# Side-chain swaps in a nanobody against a DUF86 protein

The target was a DUF86 domain-containing protein from Methylocystaceae, possibly one domain of it. Its site lay mostly on helices, mixing hydrophobic side chains with polar and charged ones.

Target: MRRKTPLAPVGHMLESAVLALSYVEGMSKDDFVADRRTRQAVVMNLLIIGEMAGRLARDHNEFCAKYPDAPWLKMTSMRNRIAHGYFELDLDIVWDTVNYSLPELIAFLEPIHKELLRQDSRC

Starting nanobody: EVQLVESGGGLVEAGGSLRLSCVASGLELFLYNMAWFRQVPGQEREFVSHIRAAGGRTYYADSVKGRFTISRDNAKNAMYLQMNELKPDDTAVYYCAAVHVTVISSRGRQSDYFWGQGTQVTVSS

Predicted complex (target, then binder):
Amino acid sequence: MRRKTPLAPVGHMLESAVLALSYVEGMSKDDFVADRRTRQAVVMNLLIIGEMAGRLARDHNEFCAKYPDAPWLKMTSMRNRIAHGYFELDLDIVWDTVNYSLPELIAFLEPIHKELLRQDSRC
Amino acid sequence: EVQLVESGGGLVEAGGSLRLSCVASGLELFLYNMAWFRQVPGQEREFVSHIRAAGGRTYYADSVKGRFTISRDNAKNAMYLQMNELKPDDTAVYYCAAVHVTVISSRGRQSDYFWGQGTQVTVSS
């Protein structure tokens, strides 16, 4: 699969963030802790977000430099915590990421995605 | 400028079917939970159906469950309501509504929604 602009990875980050939010809607933290299937689905989407952020940094570093206020480090750190194979997944961090960090990420990326779509459609 | 434009309303005999469409501009619908509401003059707007931005989960008022089907096509920036087995009690103005996925449902108010202008559905007996 060929990725030539930041449009696709930004779009994938948004889609995965929306999915993770929808999976936990209506749950308490205790509900989330008790629901392995939902936890695994959420974690998969957080890993996708971190992978896309990594692709942006590698393939589109000039784009990332334009947005120094972006939560790239927070998302990379989240992925790294999740991907550690030695220890139990920190469910408090996952829960807080979905409920507090993902809305922030969506709000940040949404206008950027809209601008990237405008640029892509000008041809 | 954000716009939601409904279409597909009209006059239909009881037992008939209609398909409503809602097309959005100024919004990327995949970031929005979408809903249909309806209103009879002199009454408050009544919830009809809801579809999540992602994951395909849908919800229906008991009065329409089994007869109405909500769907969305994010590529066309559109939402639909298939209405089958229509009854005179379904007569109302039907409104398309959208709310951003970051609005928490426990705190989400109808004032947080973007609304269409409405389309009239009239079901004759």

Numbering is sequential along each chain, without an antibody scheme. All structures and binding outcomes were computed, not measured. Each variant was built on and compared with the baseline, the best design so far. Swapped residues are the binder's, and their contacts are the target's.

## 1. A54F

A54 in CDR2 rested against target L19. The A54F variant's predicted affinity decreased sharply. No reliable pose emerged, perhaps because the ring could not fit so near the helix.

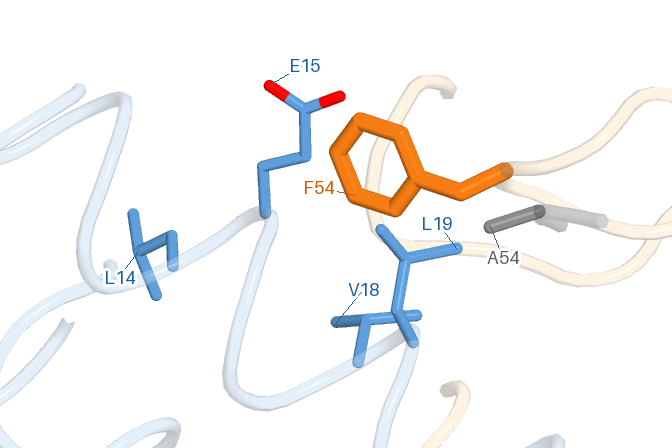
A54F near target L14, E15, V18 and L19, with the old side chain gray, the new one orange and target residues blue. Here and below, any dashes link polar atoms that lie close in one sampled model; a bond that most other predictions lack is treated as absent in the text.

## 2. I104R

I104 in CDR3 had no steady contact. Swapping it for arginine enhanced predicted binding, and I104R entered the baseline. R104 grazed target N99, suggesting that a long polar side chain could reach a partner that isoleucine could not.

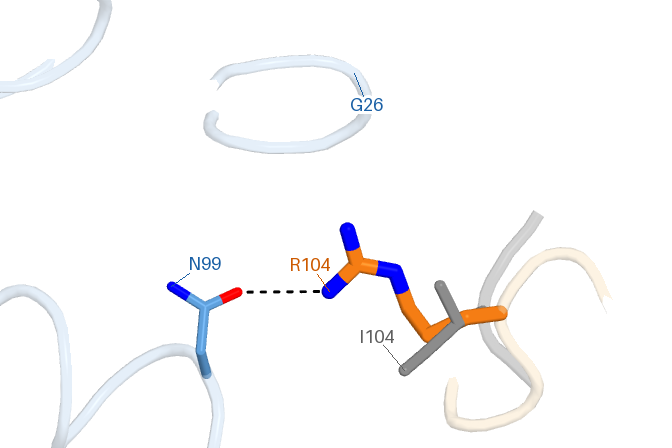
I104R with target G26 and N99.

## 3. F30T, L31T

In CDR1, F30 lay against target L14, E15 and H113, and L31 against E110. The modelled interaction suffered badly, leaving no trustworthy pose. Two short threonines probably covered too little surface, though their effects could not be separated.

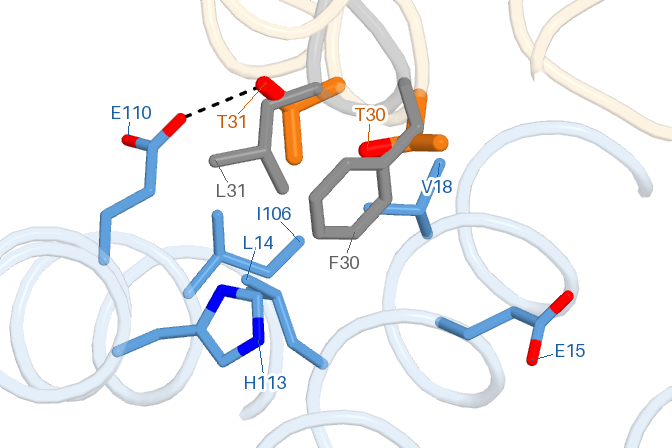
F30T and L31T near target L14, E15, V18, I106, E110 and H113.

## 4. F30Y, A54M, H100K

F30 contacted target L14, E15 and H113, A54 met V18 and L19, and H100 in CDR3 hydrogen-bonded to E110. Given all three swaps, the binder was expected to bind far worse. It could not be placed with confidence, and with every CDR altered, no single cause stood out.

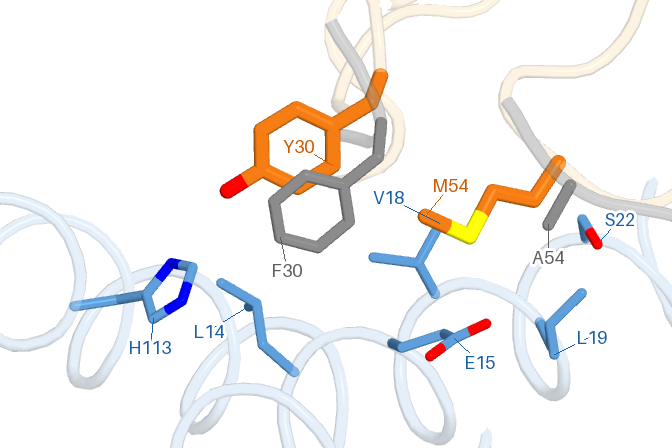
F30Y and A54M near target L14, E15, V18, L19, S22 and H113.

## 5. A53I

A53 in CDR2 only brushed target V18. The swap was predicted to be roughly affinity-neutral and was not kept. I53 packed against V18 and S22, and binder N33 gained a hydrogen bond to target E25. Binder A54, however, traded target L19 for S22 and Y23, so contacts seemed rearranged without net gain.

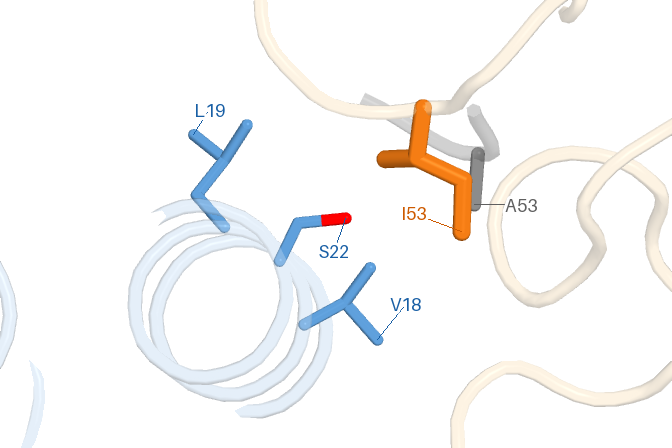
A53I with target V18, L19 and S22.

## 6. L27Q, H100K, R104Y

L27 in CDR1 had no regular partner, H100 hydrogen-bonded to target E110, and R104 grazed N99. With these swaps in place, predicted binding fell steeply, and no dependable pose was found. H100K had now appeared in two such variants, hinting that positive charge could not replace histidine's geometry, but it was never tested alone.

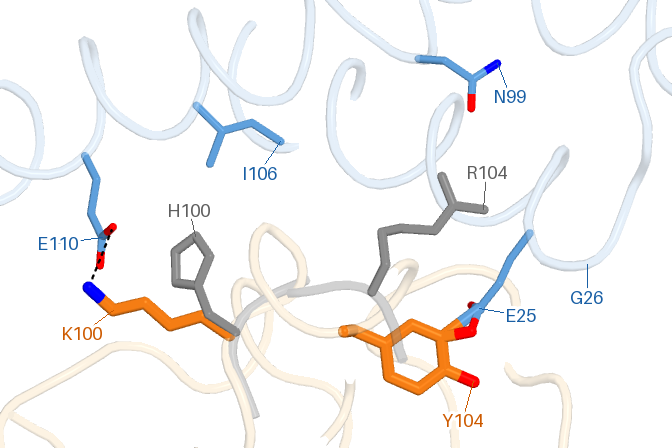
R104Y and H100K near target E25, G26, N99, I106 and E110.

## 7. L31M

L31 leaned on target E110. The L31M variant's computed affinity was about maintained, and the baseline stood. M31 kept E110 and reached L14, while binder R52 gained a hydrogen bond to the target's E25 backbone. Either hydrophobic side chain apparently served here.

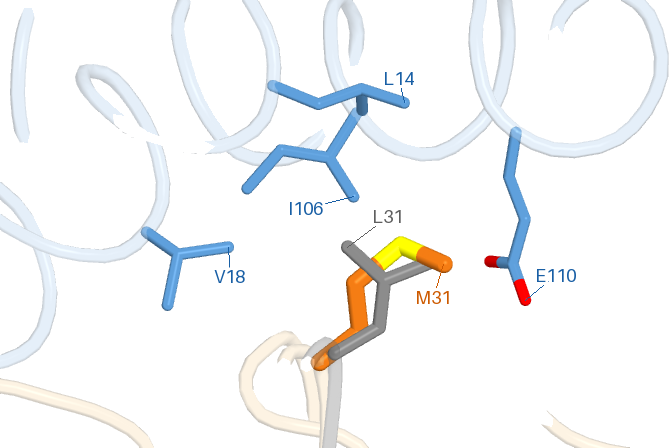
L31M with target L14, V18, I106 and E110.

## 8. F30N, L31M

F30 covered target L14, E15 and H113, while L31 met E110. Changing both impaired predicted binding. M31 contacted V18 and E110, but N30 merely skimmed V18. Binder R52 again bonded to the target's E25 backbone, while binder G26 lost its backbone hydrogen bond to target K114. Since L31M alone was neutral, losing the phenyl ring was the likely cause.

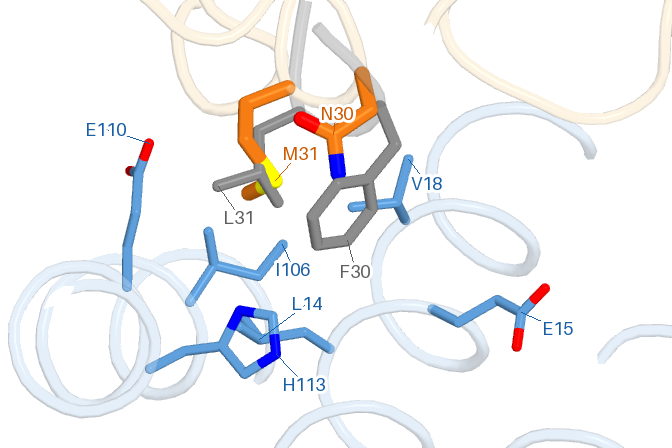
F30N and L31M with target L14, E15, V18, I106, E110 and H113.

## 9. F30Y

This swap added a hydroxyl to the ring lying on target L14, E15 and H113. The modelled interaction suffered. Y30 hydrogen-bonded to H113 but gave up the ring's packing, and binder G26 again lost its bond to target K114. One polar contact apparently could not repay a well-seated nonpolar ring.

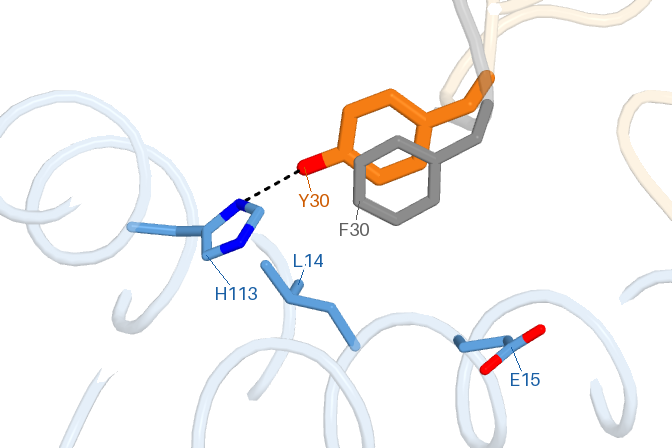
F30Y with target L14, E15 and H113.

## 10. G55L, G108Y

G55 in CDR2 lightly touched target L19, and G108 in CDR3 had no steady contact. With both swaps, the binder was expected to bind better, and it became the baseline. L55 settled against S22 and Y23, although binder R52 lost its packing on target E25. Y108 found no partner. Leucine's added surface was a plausible explanation, but neither swap was isolated.

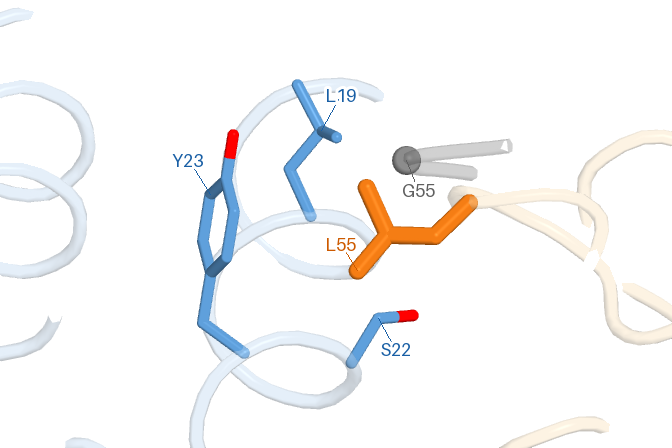
G55L with target L19, S22 and Y23.

## 11. G26W, R104L

The backbone of binder G26 in CDR1 hydrogen-bonded to target K114, and R104 now bonded to N99. The pair was predicted to be affinity-reducing. W26 kept the backbone bond, while L104 only brushed L21, N99 and P103. Leucine's inability to hydrogen-bond through its side chain may have mattered, as may tryptophan's bulk.

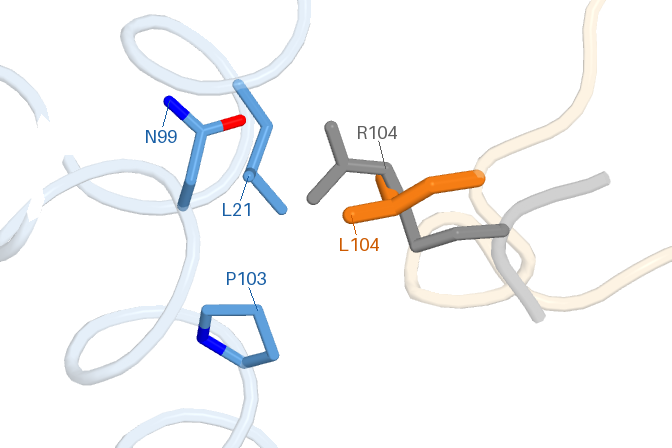
R104L with target L21, N99 and P103.

## 12. Y32F, H100D

Y32 in CDR1 grazed target E110, to which H100 hydrogen-bonded. With both swaps in place, predicted binding fell sharply, and no credible pose remained. Aspartate would probably repel E110, though the lost tyrosine hydroxyl could also have contributed.

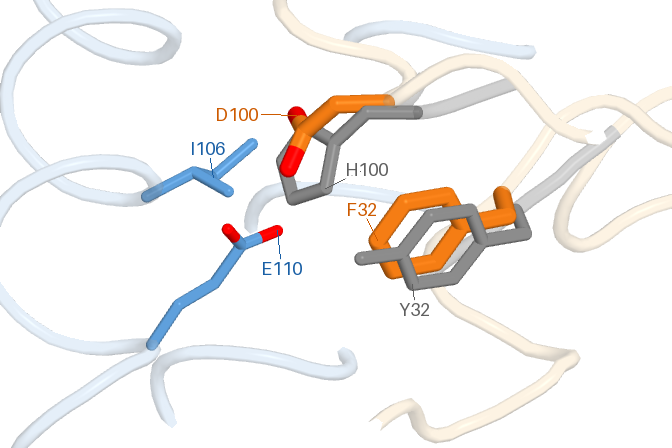
H100D and Y32F near target I106 and E110.

## 13. L55I, H100P

L55 lay against target S22 and Y23, and H100 bonded to E110. This variant's computed affinity decreased. I55 kept both contacts, whereas P100 held none. That pointed to the missing hydrogen bond or proline's backbone constraint, without clearing L55I.

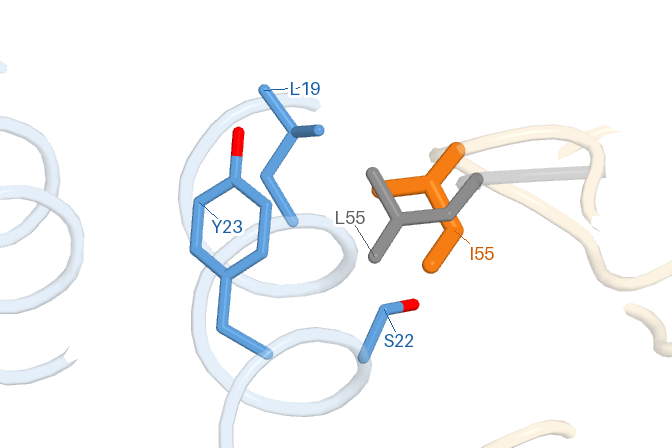
L55I with target L19, S22 and Y23.

## 14. Y32K, R104Q

Y32 sat at the edge of target E110, and R104 hydrogen-bonded to N99. The two swaps impaired predicted binding. Yet K32 formed a salt bridge with E110, and Q104 bonded to the N99 backbone. Binder R52 also regained packing on target E25, and binder A53 made a backbone bond to target S22. These contacts did not explain the decline.

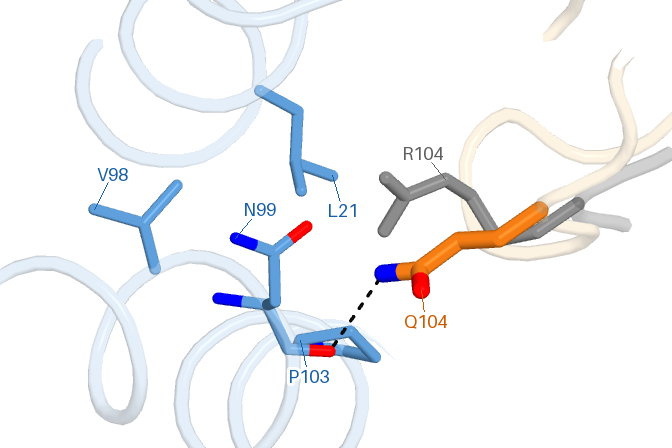
R104Q with target L21, V98, N99 and P103.

## 15. R107S, D112Y

Neither R107 nor D112, both in CDR3, contacted the target steadily. The modelled interaction benefited, and both swaps joined the baseline. The new side chains also lacked partners, but binder A53 gained a backbone hydrogen bond to target S22, and binder L55 reached target L19. The effect was presumably indirect, perhaps through loop shape.

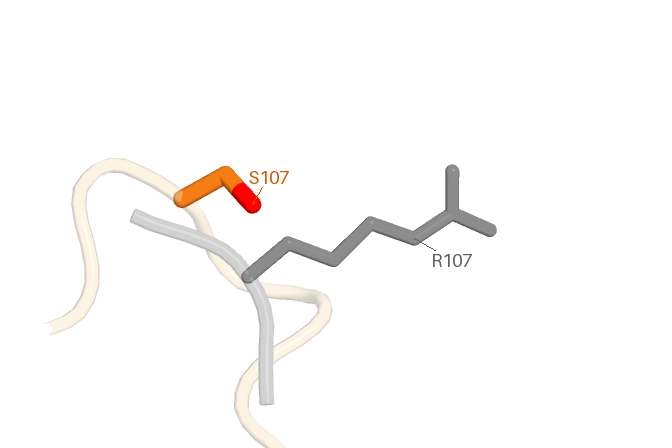
R107S, with the old binder laid onto the new pose and no target residue close enough to draw.

## 16. L29F, A54G, S105T

A54 rested on target V18 and L19, while L29 in CDR1 and S105 in CDR3 had no steady contacts. Given these swaps, the binder was expected to bind better, and all three were kept. F29 and T105 found no partners, and G54 skimmed V18, L19 and S22. Binder L55 gained a backbone hydrogen bond to target S22, and binder E28 packed against target K114, though near the like-charged E110. Glycine may have let CDR2 settle closer, consistent with the poor showing of bulkier residues there, but credit could not be assigned.

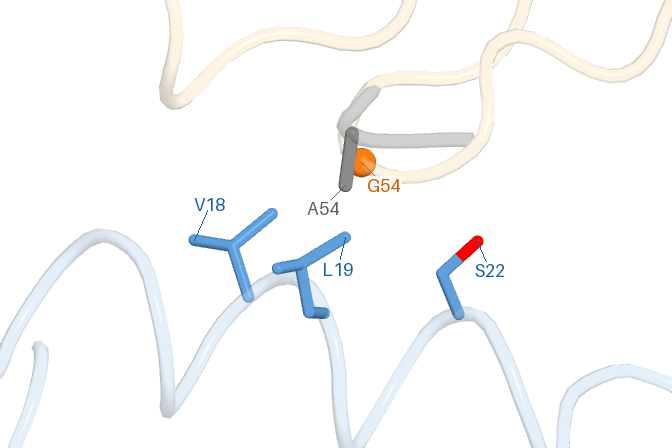
A54G with target V18, L19 and S22.

## 17. R52Y

R52 in CDR2 packed against target E25 and formed a salt bridge with it. The swap was predicted to be affinity-reducing and was dropped. Y52 kept the packing without the salt bridge, and binder R57 lost its hydrogen bond to the target's S22 backbone. Positive charge probably mattered here.

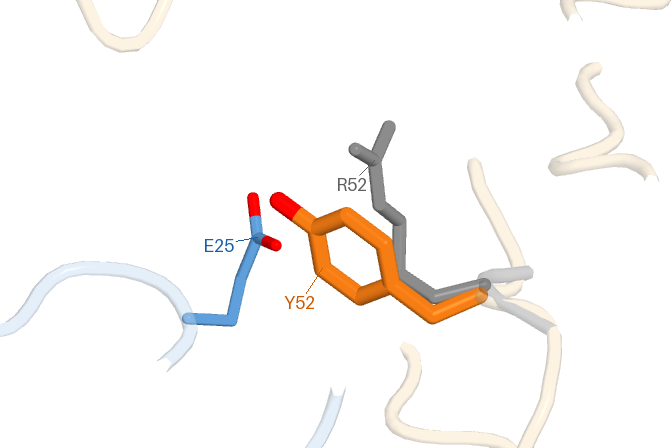
R52Y with target E25.

## What the predictions favor

Variant 16 was the best overall, with a confidently modelled interface and far better predicted binding than the start. It carried L29F, A54G, G55L, I104R, S105T, R107S, G108Y and D112Y.

Final nanobody: EVQLVESGGGLVEAGGSLRLSCVASGLEFFLYNMAWFRQVPGQEREFVSHIRAGLGRTYYADSVKGRFTISRDNAKNAMYLQMNELKPDDTAVYYCAAVHVTVRTSSYRQSYYFWGQGTQVTVSS

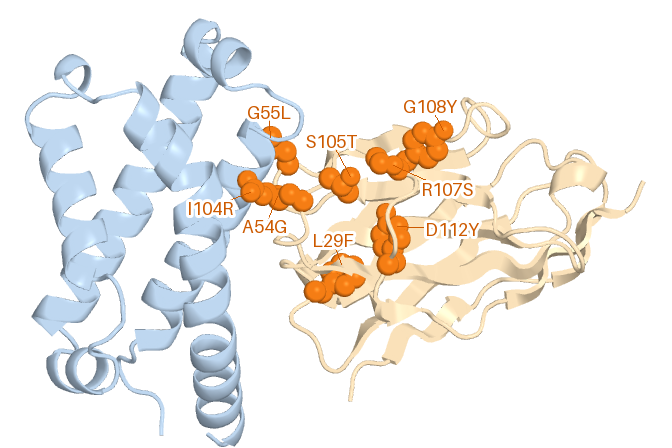
The final complex, with the target pale blue, the binder pale orange and side chains that differ from the start as orange spheres.

In CDR1, the predictions favored phenylalanine at 30 against target L14, E15 and H113, and leucine or methionine at 31 beside target E110. In CDR2, they favored arginine at 52 for target E25, a small residue at 54, and leucine at 55 over target L19, S22 and Y23. In CDR3, they favored histidine at 100 for target E110 and arginine at 104 for target N99. The preferences at 55 and 100 rested on combined swaps.

Binder E28, R57, V101 and T102 completed the interface but were never varied. Together, V101 and T102 covered hydrophobic target residues V18, P103 and I106.

The predictions argued against polar replacements at binder position 30, bulk at 54, loss of charge at 52, and lysine, aspartate or proline at 100. A new hydrogen bond or salt bridge did not by itself guarantee a better design.